Biochemist: The target is a radical SAM protein from Gammaproteobacteria.

Target sequence: MDLQGHLLYIDITQICGIGCAFCMYADKHKAGISMELSTLARENLARLINAPEVKRISVSGEGEPLNNAKVFHEILGLSEGGKCFEFITSGFYPHDKMADFYDATNRIVSGNGDTCNIRLSADSHHIEKVKWRAHGFSLDYLRRRRPSGLSFSFRSIDTERDFTREYLKSELARWGVEATIEPRSVLE

Starting minibinder: MRFLYVALSGRAFVLDVSEDGDVLVFELSPDPPDGRPITERQVERIVAAFFREGNPKKKKIRFKN

Backbone model:
């Protein structure tokens, strides 16, 4: 069986709480379930995460995966090392809670010899819907904490690359962070 | 090309994406633990979630239970 370098996707929740205009799961804010680490889930995840041909693992969901952060951290704990995780999120937590999430994530991945790329949604639809804006905060976190296991990237849609670039520039200025950021497209 | 997917239930699947963009979904275990085979709706959800995350473009979706 031929596997590719971006190989394993894990859906950890249907629960969103964010009513994105082009979300194809528009009814998930009404009801939804989250993954529980049953014996089956734990066995399948451990086997697949640690398969030699699996290099990259994307943890996301039909909804907002921060709603099941505990299971995400338990999933990370199944890794024997050498893996590149990606976590896709709006970053909707208050800043102190986001810092705790980043600290816990970094502790697990760095301890296992893994990495995790935190991919923050930065299109106008997500920014409009969230109460706390994680983008500038996360770059300030990166600068101040220098987490050895984390990296950050920012998602945009193709028609909003200029919007996202200007938004991130203003957030960097608010937080006093010197950087140039090129957002990544969701639709590419 | 082949990709791995673990659903909310913990059930694991292979997505086989052809050069033409057809997607064929296999469950890795032939005997689902609760005795319920995967439904067409569940397969559609898996494929939609997979392609929303920016994976290879697909043209057609075909299902194999």

Structural biologist: Every structure and every effect on binding here is a computational prediction, not a measurement.

Biochemist: What do the binder mutations T39S and I46V do?

Structural biologist: The design is predicted to bind better. Neither position, in a loop and the helix respectively, holds a steady target contact before or after, so direct contacts don't explain it. The pose shifts, and binder R41 replaces R45 in a salt bridge with target E62. Both mutations are kept.

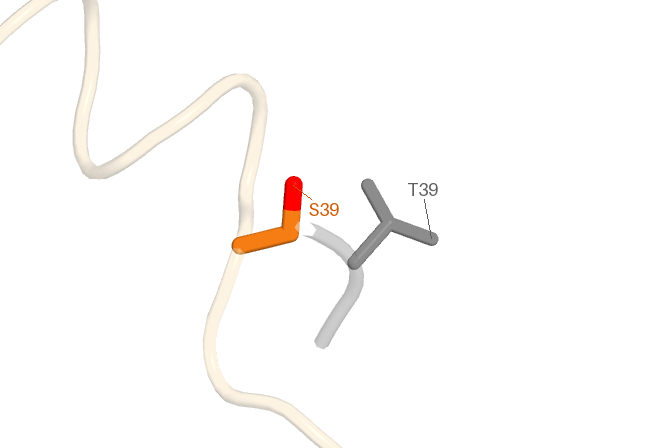
T39S, with no target residue near enough to draw; close-ups show old side chains gray, new ones orange and target residues blue. The close-ups each come from a single predicted structure, whose polar contacts are dashed; the discussion ignores those that don't recur across predictions.

Biochemist: What about F3D, L4E, E53D and G54H?

Structural biologist: Predicted affinity is far lower, and the binder cannot be placed reliably. In its first strand, F3 lay against target L7, while L4 touched target L8 and made backbone hydrogen bonds with L7 and Y9. Acids probably suit that hydrophobic edge poorly, though the helix mutations may contribute.

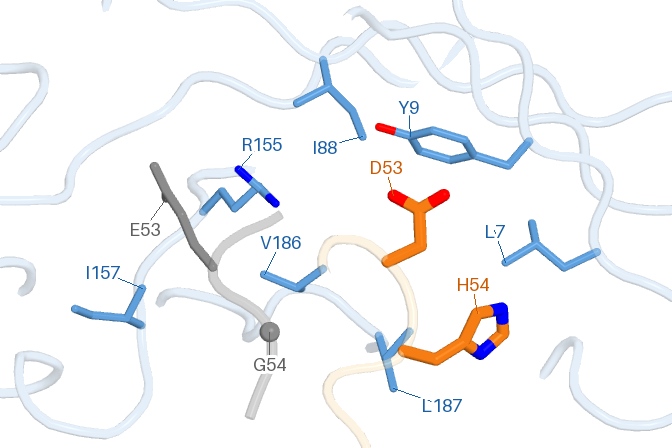
E53D and G54H laid onto the earlier pose, near target Y9, R155 and I157.

Biochemist: And I38V, V43A, R52K and E53A?

Structural biologist: That set is expected to help, and it carries forward. Binder E53 sat near the like-charged target D123. In a shifted pose, A53 fits against target G61 and E62, and its backbone hydrogen-bonds to S60, so a small neutral residue may suit this spot. Binder K52 still touches target E62 but loses arginine's hydrogen bond to G61. Positions 38 and 43 make no steady contact.

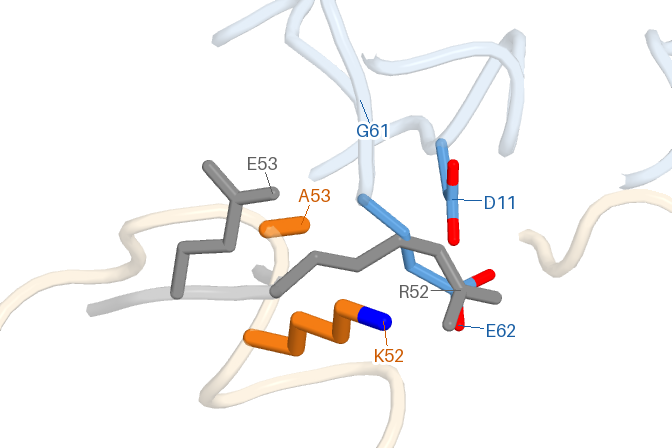
E53A and R52K by target D11, G61 and E62, with the old binder laid onto the new pose.

Biochemist: How do Y5F, P32N, K52R and G54N fare?

Structural biologist: They give a better predicted binder, now the best design so far. Binder F5 gives up tyrosine's hydrogen bond to target D11 but still rests against Y9 and D11. In the helix, R52 forms a salt bridge with target E62, and N54 reaches target Y9. Binder N32 has no lasting contact. The pose moves too, and no single mutation can be credited.

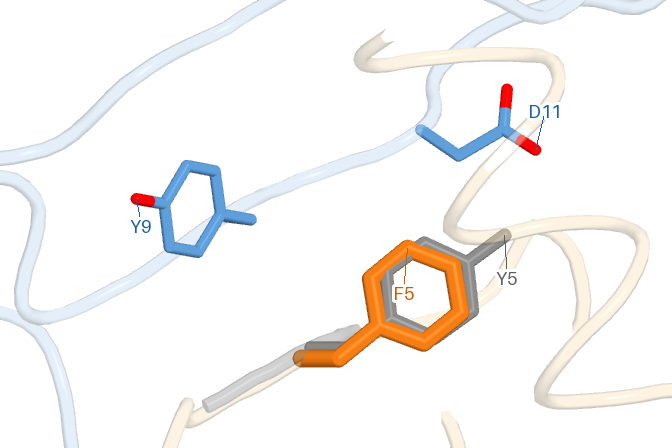
Y5F beside target Y9 and D11.

Biochemist: What happens with A12E, R52P, P56I and K57R?

Structural biologist: They are computed to be strongly unfavorable, leaving no trustworthy pose. Proline cannot keep binder R52's salt bridge and tends to disrupt helices. Glutamate may also crowd the spot where binder A12 met target N44.

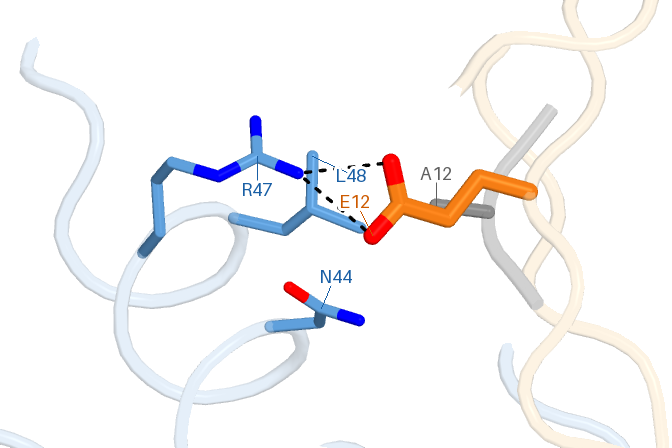
A12E near target N44, R47 and L48.

Biochemist: Take A12S, Q42E, A48R and A53E.

Structural biologist: This variant is predicted to bind worse. Binder E53 gains a salt bridge with target R155 but gives up alanine's fit against D11, G61 and E62, and binder R52 loses its bridge as the pose shifts. The trade looks like a poor one. Binder S12 still meets target N44, and positions 42 and 48 stay out of steady contact.

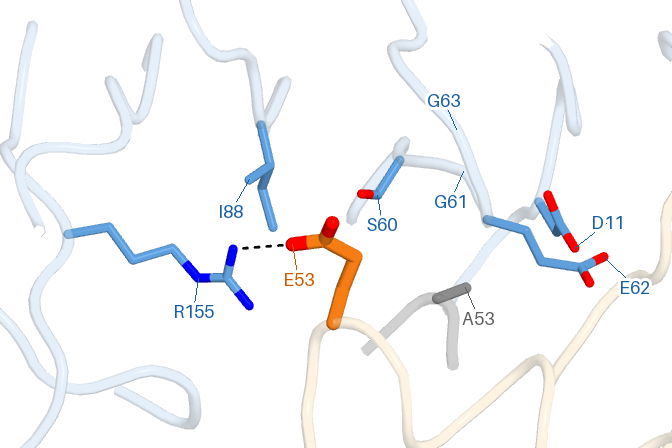
A53E among target D11, S60, E62 and R155.

Biochemist: What if A53E comes with L4S?

Structural biologist: The pair is expected to hurt badly. Binder S4 keeps the backbone pairing and adds a hydrogen bond to target H6, but offers less hydrophobic surface to target L8. Binder E53 again swaps its snug site for target R155, and binder F3 slips from target Y9 to L7.

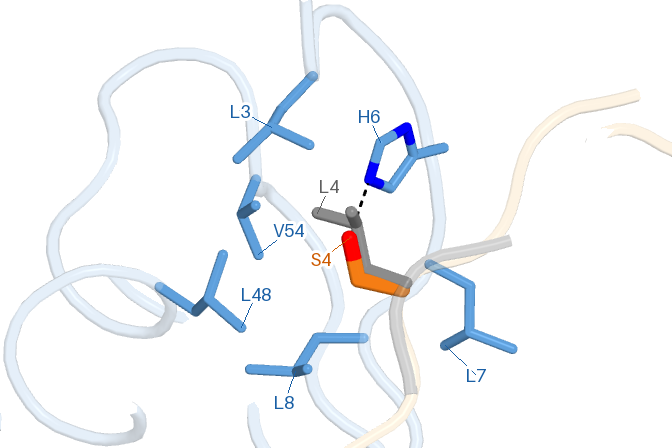
L4S near target H6, L7 and L8.

Biochemist: And F3Y with F50V?

Structural biologist: Predicted affinity is much lower. Both binder phenylalanines leaned on target Y9. Now Y3 only grazes target L7, V50 has no steady partner, and A53 loses its hydrogen bond to target S60. Aromatic cover for Y9 seems important.

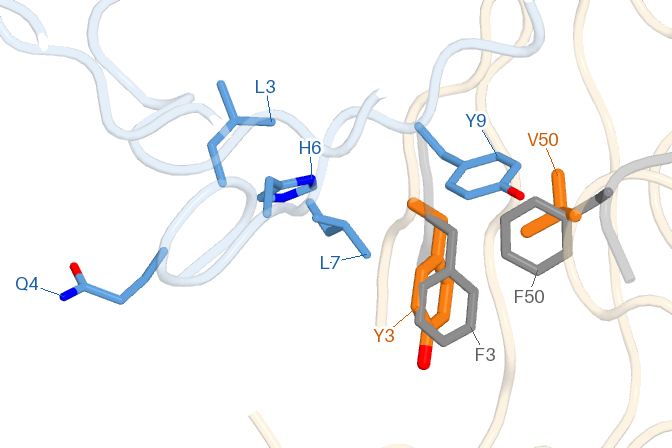
F3Y and F50V near target L7 and Y9.

Biochemist: What comes of L8F, S9L, F50Q and F63Y?

Structural biologist: A far poorer predicted binder, with no dependable placement. Binder loop residue L8 nestled among target D11, I12, T13, Q14, I33 and M35, where phenylalanine may be too bulky. F50Q also takes a ring away from target Y9.

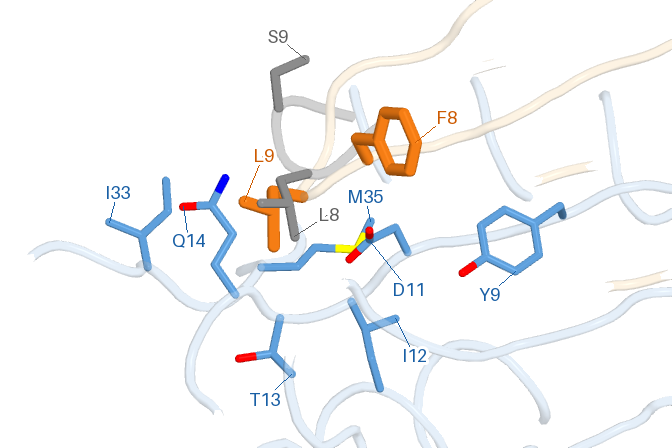
L8F and S9L near target D11 to Q14, I33 and M35.

Biochemist: How about L8P, N54F, K59R and R62K?

Structural biologist: These are computed to be unfavorable. Binder P8 no longer reaches target I12, T13 or M35, so it probably underfills the pocket. In the altered pose, binder F54 lies against target L7 and L187 instead of Y9. Neither basic swap gives a steady contact.

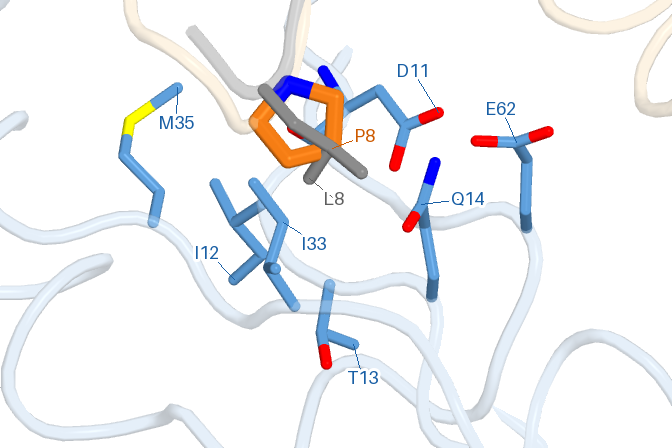
L8P near target D11, Q14 and I33.

Biochemist: What do G10Y, A53H, K59Q and R62D do?

Structural biologist: The design is predicted to bind far worse, and its pose is uncertain. The backbone of binder G10 hydrogen-bonded to target N44, and A53 sat close against target G61. A ring may not fit at either position.

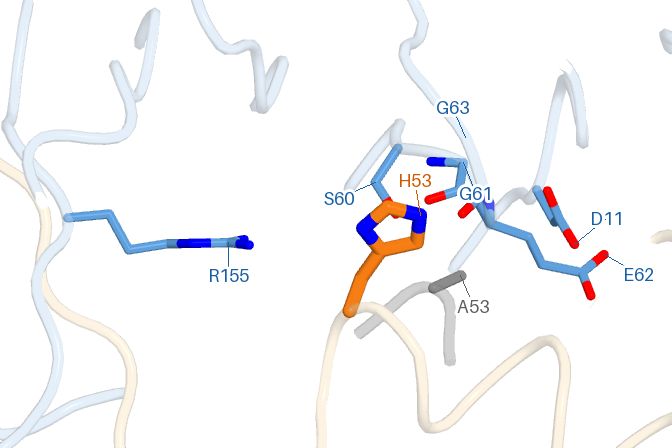
A53H laid onto the earlier pose, near target D11, S60, G61 and E62.

Biochemist: And L4M, P30V, P56V and R62Q?

Structural biologist: Predicted affinity is about the same, so they are not kept. Binder M4 preserves the strand pairing and touches target L7, L8 and V54, suggesting another hydrophobic side chain can serve. Binder V30 meets target R47 as proline did, V56 just brushes target V186, and Q62 has no steady partner.

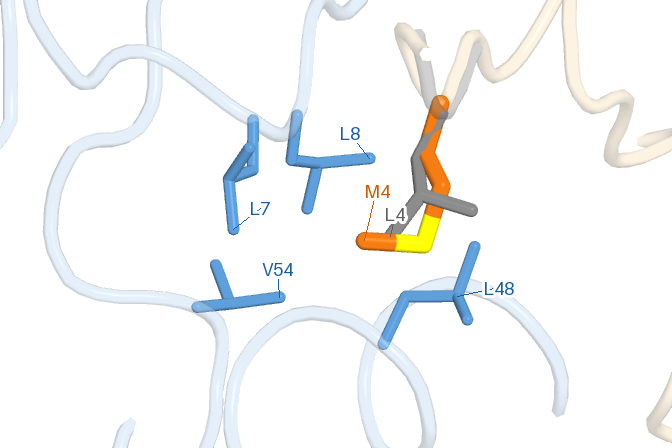
L4M among target L7, L8, L48 and V54.

Biochemist: Consider A12S, V46I, A53E and N55G.

Structural biologist: They are expected to hurt considerably. Binder E53 touches target Y9 and I88 and bridges to R155, while binder R52 loses its bridge to target E62 and S12 only skims target N44. Every step introducing A53E loses ground, which implicates it, although it never appears alone.

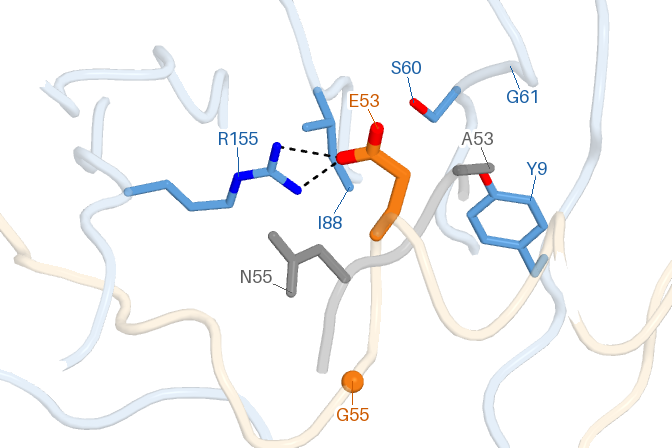
A53E and N55G near target Y9, I88 and R155, with the old binder laid onto the new pose.

Biochemist: What about K59E, K60R, I61L and N65S?

Structural biologist: The computed effect is about neutral. In the binder's fourth strand, E59 gains a salt bridge with target R119, and R60 with target D158. Such peripheral pairs may barely repay the cost of shedding water. The best design so far stands.

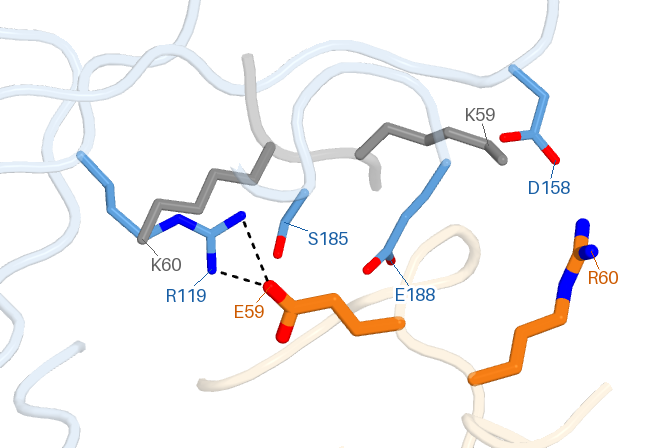
K59E and K60R near target R119 and D158, with the old binder laid onto the new pose.

Biochemist: And F3Y, A53S, F63K and K64P?

Structural biologist: Binding is predicted to be essentially unchanged, and none is adopted. Binder S53 keeps alanine's contacts, consistent with a site that favors small residues. Binder Y3 stays on target Y9, which points to F50V as the likelier problem in the earlier pair. Positions 63 and 64 make no steady contact.

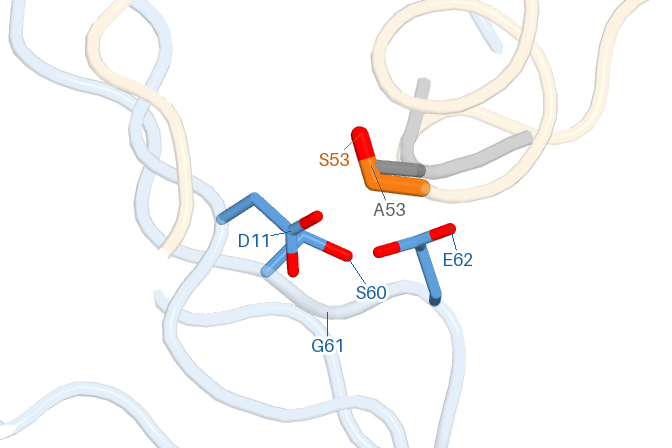
A53S against target D11, S60, G61 and E62.

Biochemist: How do L8T, S29W, N54I and F63W turn out?

Structural biologist: They make a poorer predicted binder. Binder T8 adds a backbone hydrogen bond with target D11 but loses Q14 and M35, again suggesting leucine fills the pocket better. Binder I54 stays on target Y9, and neither tryptophan finds a firm contact.

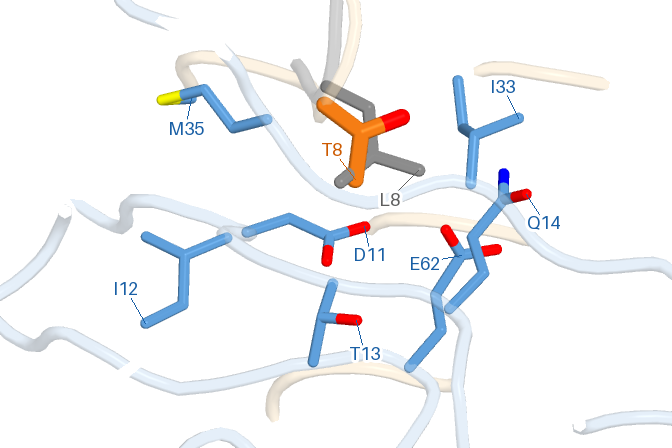
L8T near target D11, I12, T13 and I33.

Biochemist: What of F5I and A12G?

Structural biologist: Predicted affinity is sharply lower. Binder I5 keeps target Y9 but loses D11, and G12, lacking a methyl, hardly reaches target N44. The pose shifts, taking binder F3 off Y9 and breaking R52's salt bridge. Either smaller side chain could be responsible.

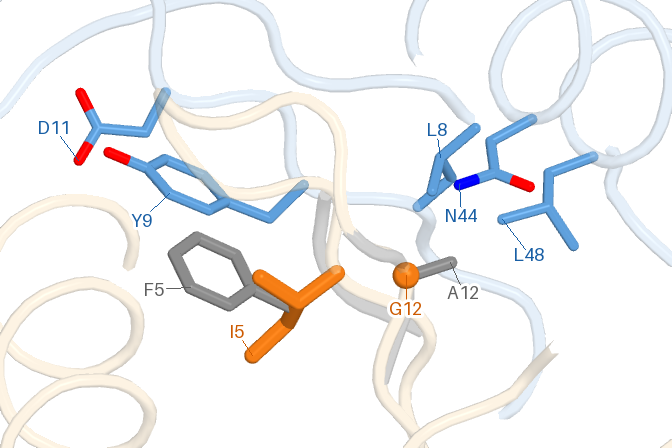
F5I and A12G near target Y9, D11 and N44.

Biochemist: Which design is best overall?

Structural biologist: The one from the fourth step, which differs from the start by Y5F, P32N, I38V, T39S, V43A, I46V, E53A and G54N. It is predicted to bind far better than the start, with a confidently modelled interface.

Final sequence: MRFLFVALSGRAFVLDVSEDGDVLVFELSPDNPDGRPVSERQAERVVAAFFRANNPKKKKIRFKN

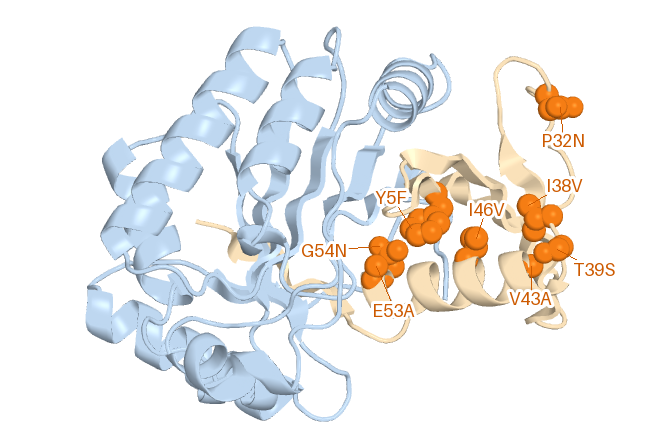
The final complex, with the target pale blue, the binder pale orange and side chains that differ from the start as orange spheres.

Biochemist: So what does this target want from a binder?

Structural biologist: The predictions favor a strand whose positions 4 and 6 pair through the backbone with target L7, Y9 and D11, with a hydrophobic side chain at 4. They favor aromatic rings at binder 3, 5 and 50 around target Y9, and leucine at 8 in the pocket by target I33 and M35. Small residues suit the close approaches: binder G10 and A12 at target N44, and alanine or serine at 53 by target S60 and G61. Binder R52 complements target E62.

They disfavor acids at binder 3 and 4, acidic or bulky residues at 53, proline at 52, and replacing L8 or F50, while extra peripheral salt bridges bring no predicted gain. Because the mutations come in groups, these preferences remain inferences.